# Design review: a minibinder for a DUF2141 domain-containing protein

The target is a DUF2141 domain-containing protein from unclassified Sphingomonas, and its sequence is: MFAAATCLATPAIAADGGTVEITVTNVRSDAGAIMVQLCDRAHFLGKCAIGSHAPAQKGSVTVTFHNVPPGDYAALAFHDANGDGALNRWLGIPKEDFGLSGLKGLPLRPPRFKDSVFTHGAADQKMAVKLGNYFG

The starting minibinder is: GEEDYVLISEEGPYRVYMRYDYRRRRPVADLVEGGRVIARVIIRRDSYRPNTRNRRYVLRILDAVERRWYNFGFFQ

A model of the two together, with the target as the first chain:
């Protein structure tokens, strides 16, 4: 049961949500960091309240989020190889390796929340996000 | 599939489509008029290669590409 403030901006009300473990795959080098955000619908493709990172490791990297409030999320990951904390672009097209939950490849149209969304509840949850690059 | 060739701009008689060229491993944008591809740009990392010297067509393609991605933008 959620307390009355289950959607409060300050979930000091104990979140009943479990852990979300994101394994980022197709990591092509050890340079820099792997950045991961869990985004609700309102913040999709913007600044998301839940984010973390880990050192890059060729192959795959796992980033774990604890006590994630129940709700609908999309996970976005990118490989910040130069360590600047930003997704670099050319002609608006992302230059860095990135991926979205629920997708097998990189979209040629603007990403939609509904194509990446997963529901998180009280149980611990694991998933993978595969990185790709528009420029090979 | 249908996601491989995406209309990204429609302005007057001109349409711009994007696709991913898996052989070249590059995004490609086509300018179409009257059902015919009249110009093409291959988009490379930090550069581009048009198939035409018509600067107006090239700039129309590049503008369409940049506006499309900018509008959905990550981390706005």

Every structure and every binding outcome described here is computed; none has been measured.

## The helix beside L91–P94

Step 1 makes a single mutation, E66→D, in the binder's helix. Set against the starting design, the variant is predicted to be far inferior in binding, so the starting design stays the working design. Before the change, E66 packs against the target's L91. Aspartate keeps the negative charge but is shorter, and the model no longer settles on a trustworthy placement for the binder, so there are no new contacts to compare. One plausible reading is that the shorter side chain cannot fill the space beside L91 as glutamate does.

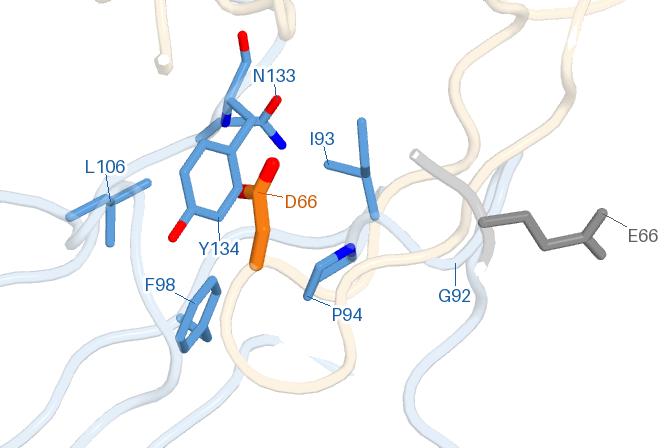
E66→D near the target's G92, I93, P94 and Y134, with the variant laid onto the earlier design's pose: old side chain gray, new one orange, target residues blue. Dashes in these pictures mark polar contacts in a single prediction; the discussion ignores those that don't recur across predictions.

Step 2 makes two mutations: W69→T in the helix and Q76→A at the end of the C-terminal loop. Our model suggests that the pair severely hinders recognition of the target, and neither mutation is kept. In the working design, W69 is a broad aromatic surface lying against the target's G92, I93, P94, L108 and Y134, while Q76 makes only marginal contact with G46. The variant has no reliable predicted pose. Threonine is much smaller than tryptophan and has no ring, so the loss of that surface is a likely contributor, though the two mutations are not tested apart.

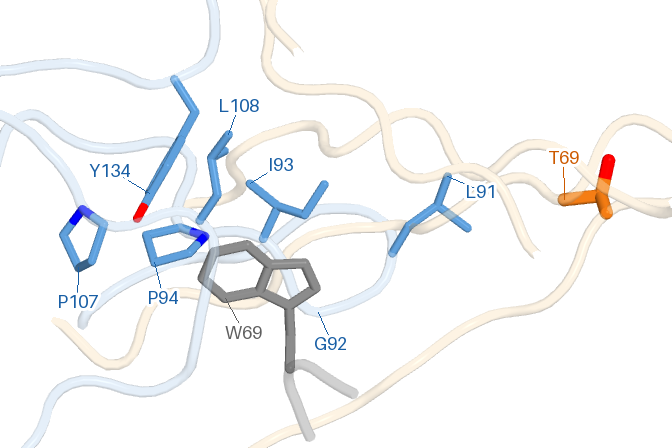
W69→T beside the target's G92, I93, P94, L108 and Y134, with the variant laid onto the earlier design's pose.

## Strands 1 and 2, the helix and the C-terminal loop

Step 3 pairs V6→A in strand 1 with F74→Y in the C-terminal loop. The predicted effect on binding is strongly unfavorable, and the working design is unchanged. V6 rests against the target's R109, and F74 sits among L45, L87, R89, P94 and F98. Alanine offers less surface to R109, and tyrosine brings a polar hydroxyl into a largely hydrophobic setting. Either could do harm, but the model gives no dependable pose for the variant, and the result cannot be divided between them.

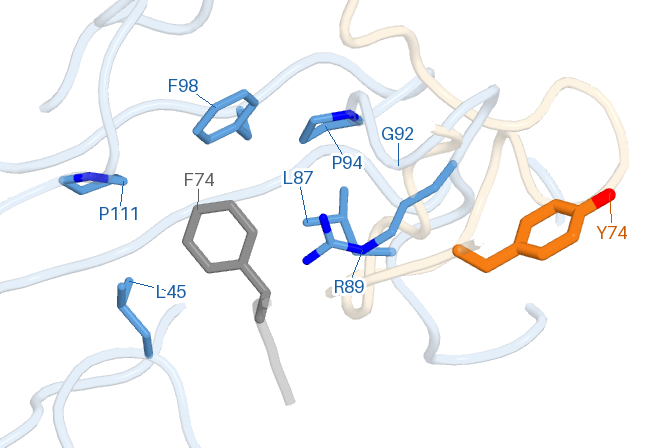
F74→Y among the target's L45, L87, R89, P94 and F98, with the variant laid onto the earlier design's pose.

Step 4 combines M18→I in strand 2 with W69→F in the helix. Introduced into the binder, the pair gives a predicted affinity that is greatly improved, and both mutations are carried forward. M18 had only a passing contact with the target's I93 and L108; I18 packs against L108. F69 keeps its place against G92, I93 and Y134 but gives up the contacts W69 made with P94 and L108. Nearby, the side chains of Y20 and R68 now hydrogen-bond to the backbones of N133 and L108, and F72 reaches P107, while R26 loses its hydrogen bond to the backbone of F135. A smaller aromatic ring may let the surrounding side chains settle better, but the gain belongs to the pair, since neither mutation is tested alone.

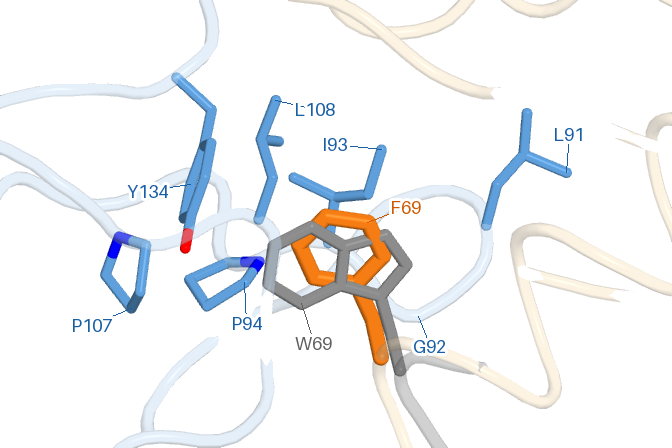
W69→F beside the target's G92, I93, P94, L108 and Y134.

Step 5 returns to the C-terminal loop with F74→V. Against the working design, the variant is predicted to be inferior, and F74 stays. The phenylalanine packs on the target's L45, P94, F98 and P111, while its backbone hydrogen-bonds to R89. Valine preserves that backbone bond but loses the packing, and R68 elsewhere loses its bond to the backbone of L108. The likely reason is size: valine is hydrophobic too, but too small to fill the space the ring occupied.

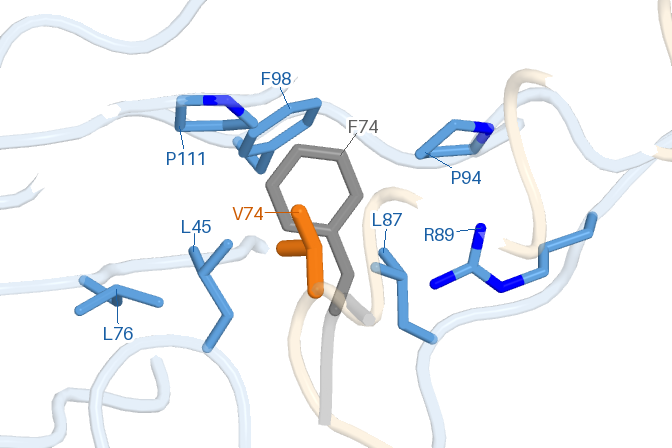
F74→V near the target's L45, R89, P94, F98 and P111.

Step 6 tests two hydrophobic swaps together, I18→L in strand 2 and V65→L in the helix. Our model suggests that they strongly hinder recognition of the target, and neither is adopted. I18 packs on the target's L108 and V65 on I93, but the variant has no trustworthy pose from which to read replacement contacts. Both new residues are as greasy as the old ones, so a change in shape is a more likely cause than a change in polarity. Which swap matters more is unknown.

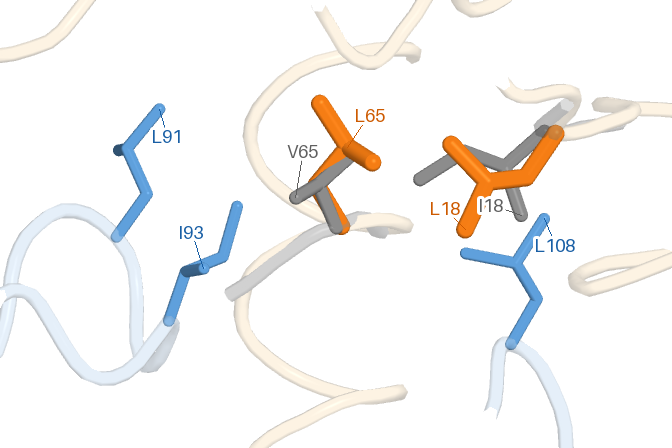
I18→L and V65→L near the target's L91, I93 and L108.

## Around W90, L108 and Y134

Step 7 mutates S47→F in strand 5. Its predicted effect on binding is unfavorable, and the serine remains. In both versions the residue's backbone hydrogen-bonds to the target's W90, and the phenylalanine gains no packing of its own. The contacts therefore do not explain the decline; they show only that the added bulk brings no visible return.

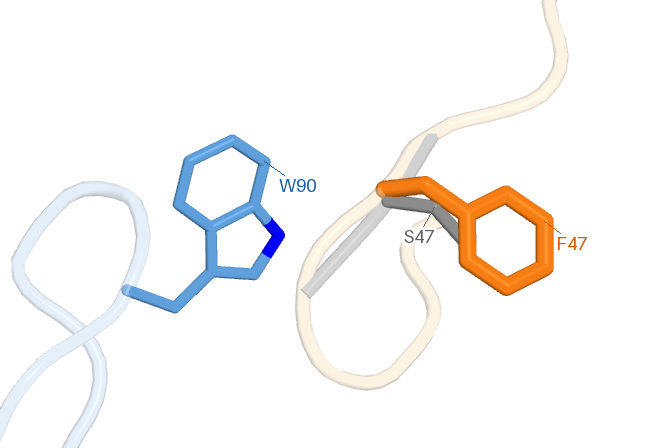
S47→F beside the target's W90.

Step 8 moves to the helix with R68→F. Introduced into the binder, it gives a predicted affinity that is compromised, so R68 is retained. The arginine side chain hydrogen-bonds to the backbone of the target's L108 and packs on P110. Phenylalanine keeps the P110 contact and adds packing on L108, but it cannot make the hydrogen bond. The loss of that polar contact probably outweighs the extra hydrophobic one.

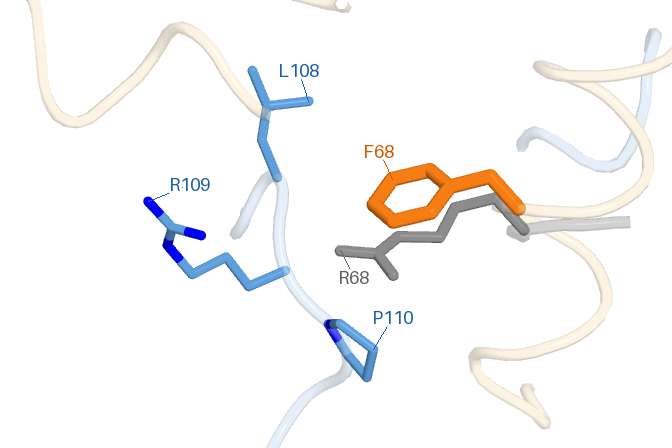
R68→F near the target's L108, R109 and P110.

Step 9 changes Y20→N in strand 2. Compared with the working design, the variant is predicted to bind less well, and Y20 stays. The tyrosine side chain packs on the target's Y134 and hydrogen-bonds to the backbones of N133 and Y134. Asparagine loses all of this and rests on L108 instead, while the backbone of F69 picks up a hydrogen bond to R89. Asparagine is polar but small and has no ring, so it probably cannot replace tyrosine's combination of aromatic surface and hydrogen bonding.

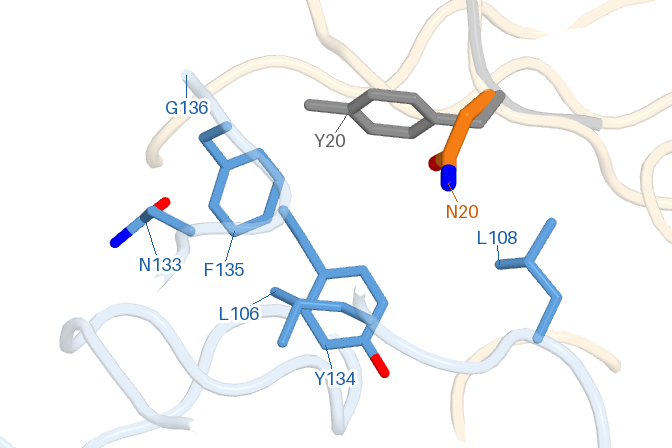
Y20→N near the target's L108, N133, Y134 and F135.

Step 10 places a side chain where there was none, G73→V in the C-terminal loop. Our model suggests that this hinders recognition of the target, and the glycine is kept. Residue 73 only grazes the target's L45, G46 and R89, and valine does the same. The differences lie nearby: F74 gains packing on L87, but Y20 loses its hydrogen bond to the backbone of Y134 and Y70 loses its contact with G92. Glycine is the most flexible residue, so a branched side chain here may restrict the loop and disturb its neighbors.

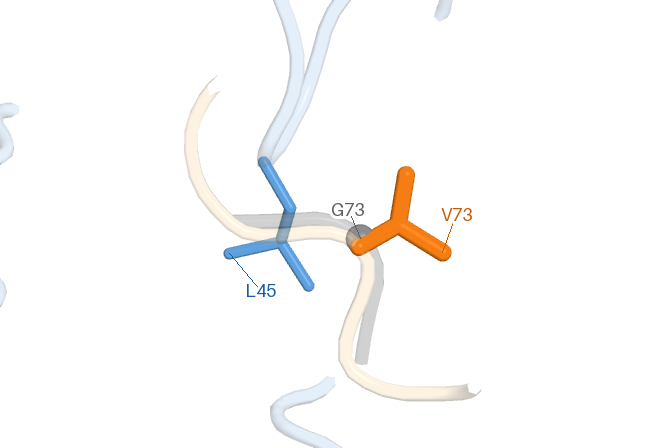
G73→V near the target's L45.

## The K95 edge, the proline patch and the F135 strand

Step 11 joins R45→Y, in the loop after strand 4, with F72→W in the helix. The predicted effect on binding is strongly unfavorable, and neither mutation is kept. R45 lies close to the target's R28, a like charge, yet its side chain hydrogen-bonds to N133 and to the backbone of K95 and packs on F135. Y45 keeps the F135 contact and packs on K95, but loses those hydrogen bonds. W72 touches the same residues as F72: P107, L108, R109, P110 and P111. R26 also regains a hydrogen bond to the backbone of F135. The lost bonds at position 45 are the clearest deficit, though the larger ring at 72 may also fit poorly.

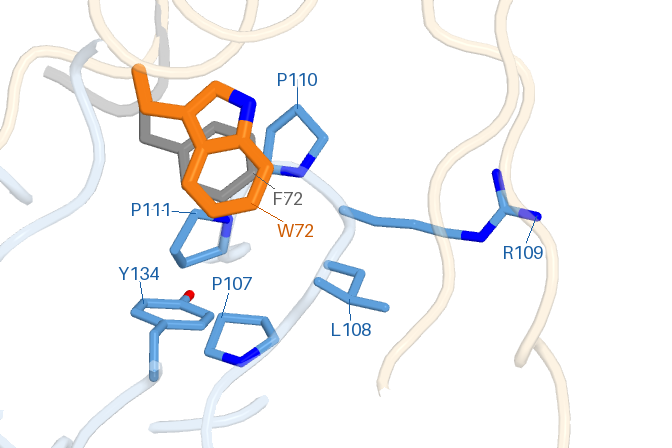
F72→W against the target's P107, L108, R109, P110 and P111.

Step 12 mutates P27→F in strand 3. Introduced into the binder, it gives a predicted affinity that is badly compromised, and P27 remains. The proline packs on the target's Y134 and F135; phenylalanine holds both and adds I93 and L108. Around it, however, R25 loses its backbone pairing with G136, Y20 loses its bond to the backbone of N133, and I43 shifts from I93 to L91. The larger side chain probably gains its own contacts by displacing those of its neighbors.

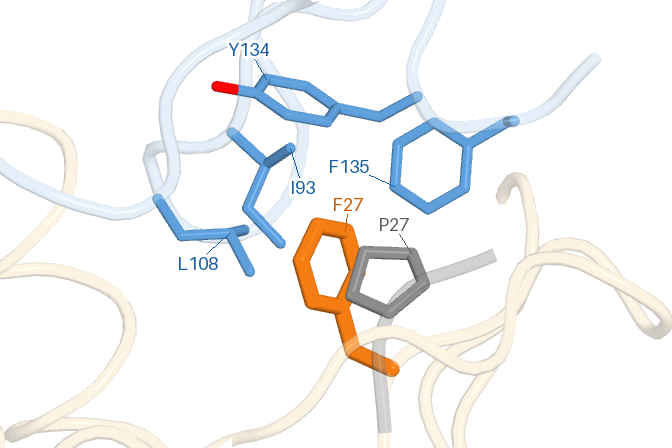
P27→F near the target's I93, L108, Y134 and F135.

Step 13 revisits the helix with R68→H. Set against the working design, the variant is predicted to be superior, and H68 is carried forward. Like the arginine, the histidine side chain hydrogen-bonds to the backbone of the target's L108, but it gives up the packing on P110. F74 also gains contact with L87. Together with the R68→F result, this suggests that the polar contact with L108 matters more here than coverage of P110.

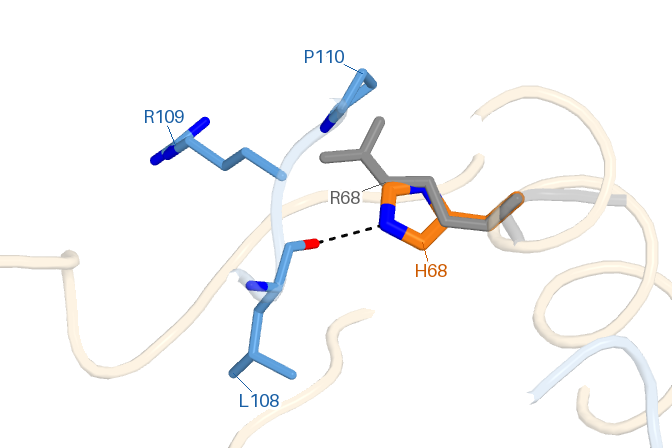
R68→H near the target's L108, R109 and P110.

## The N-terminal loop and strand 3

Step 14 makes a small change near the N-terminus, E2→D. Our model suggests that it does not appreciably affect recognition of the target, so the working design keeps E2. The glutamate has no steady contact, whereas the backbone of D2 hydrogen-bonds to the target's R109. The negative charge is the same in both, and the extra bond seems to be worth little by itself.

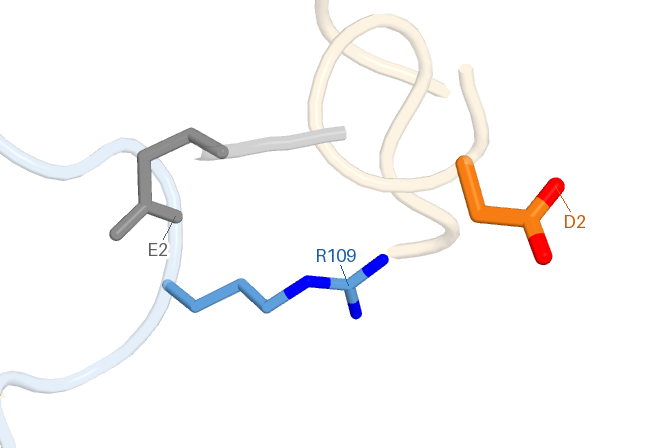
E2→D beside the target's R109, with the old binder laid onto the new pose.

Step 15 makes E2→D again, this time together with R26→L in strand 3. The predicted effect on binding is favorable, and both mutations are carried forward. D2 again forms its backbone hydrogen bond to R109. R26 had only a slight contact with the target's Y134, while L26 packs on F135. Since E2→D alone is about neutral, the gain probably comes from R26→L, where a hydrophobic side chain suits an aromatic neighbor, although a joint effect remains possible.

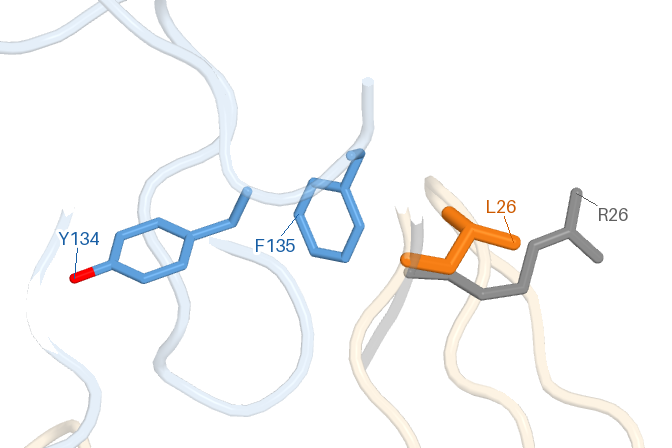
R26→L near the target's Y134 and F135.

## Loop residue 45, helix residue 72 and the C-terminal pocket

Step 16 pairs R45→N with F72→H. Introduced into the binder, they give a predicted affinity that is compromised, and the working design stands. N45 keeps its packing on the target's F135 but loses R45's hydrogen bonds to N133 and the backbone of K95. H72 holds only P110 from the wider patch that F72 covers. Contacts made by D2, Y20 and F74 also thin out. Shorter reach at 45 and a more polar ring at 72 are both plausible causes, and the pair does not separate them.

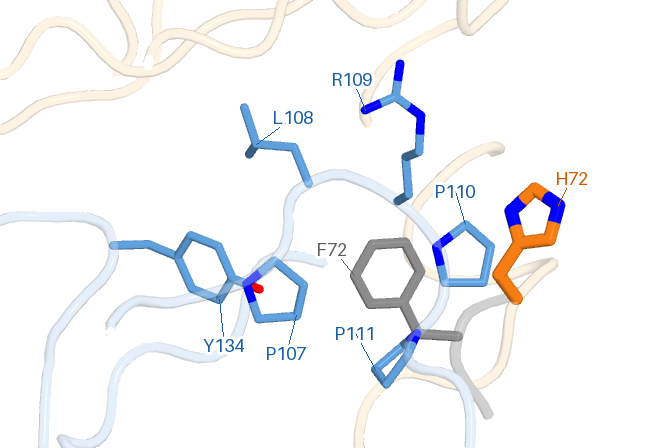
F72→H against the target's P107, L108, R109, P110 and P111.

Step 17 changes two neighbors in the C-terminal loop, F74→K and F75→L. Against the working design, the variant is predicted to be inferior, and both phenylalanines stay. F74 packs on the target's L45, L76, L87, R89, P94, F98 and P111; K74 loses that packing and pairs with L45 through its backbone instead. L75 still reaches L87 and adds L76 and F98, but gives up F78 and its own backbone pairing with L45. A charged lysine is a poor match for this mostly hydrophobic pocket, which probably contributes, though the share due to F75→L is unknown.

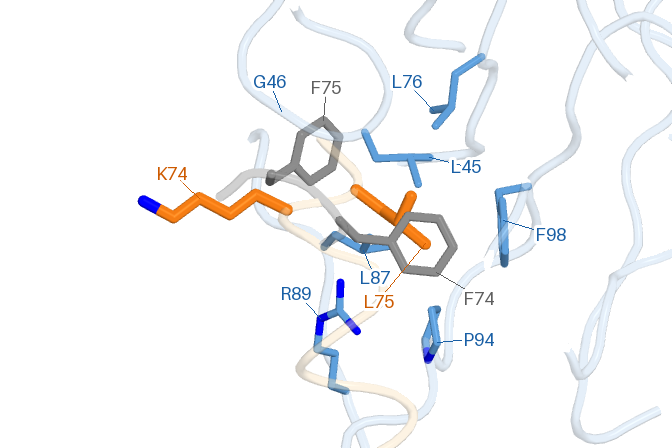
F74→K and F75→L near the target's L45, L76, L87, R89, P94 and F98.

## The final design

The best design is the one reached at step 15. It carries E2→D, M18→I, R26→L, R68→H and W69→F, and is predicted to bind far better than the starting design.

Final minibinder: GDEDYVLISEEGPYRVYIRYDYRRRLPVADLVEGGRVIARVIIRRDSYRPNTRNRRYVLRILDAVERHFYNFGFFQ

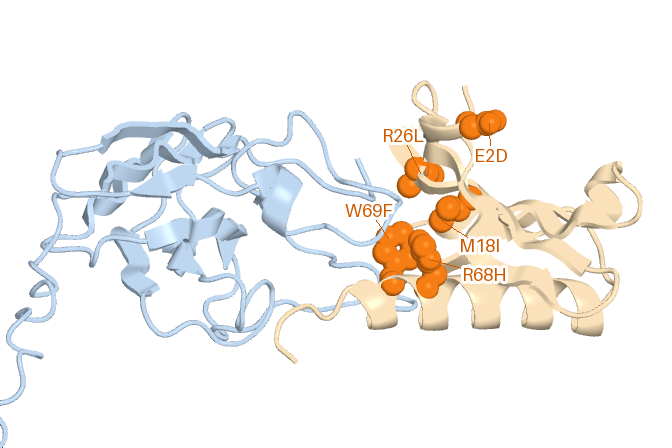
The whole final complex, with the target pale blue, the binder pale orange, and the side chains that differ from the start shown as orange spheres.

## What this target wants from a binder

The predictions favor a hydrophobic, largely aromatic core with polar contacts around it. Position 74 carries much of it: phenylalanine fills the pocket around L45, P94 and F98, valine is too small, and tyrosine and lysine also fare badly, though only in pairs. Phenylalanine is also the best residue seen at 72, against the P107–P111 stretch, but its alternatives were always tested alongside changes at 45. At 69, phenylalanine is favored in company with I18, and threonine appears in a failed pair.

Around this core, position 68 needs a side chain that can hydrogen-bond to the backbone of L108; histidine is favored over arginine, and phenylalanine is worse. Position 20 wants tyrosine for Y134 and its surroundings. Position 26 probably prefers leucine beside F135. Arginine at 45 is worth keeping for its bonds to K95 and N133 despite the nearby R28, with the same caution about paired changes. D46, which forms a salt bridge with K95, was never varied, so its importance is untested.

The predictions also advise against adding bulk for its own sake. Phenylalanine at 27 or 47 and valine at 73 all weaken predicted binding, even where contacts are kept or gained. Small changes deserve equal care: shortening E66 is predicted to be very costly, while shortening E2 is nearly neutral. A new side chain should therefore be judged by what its neighbors keep as well as by what it touches.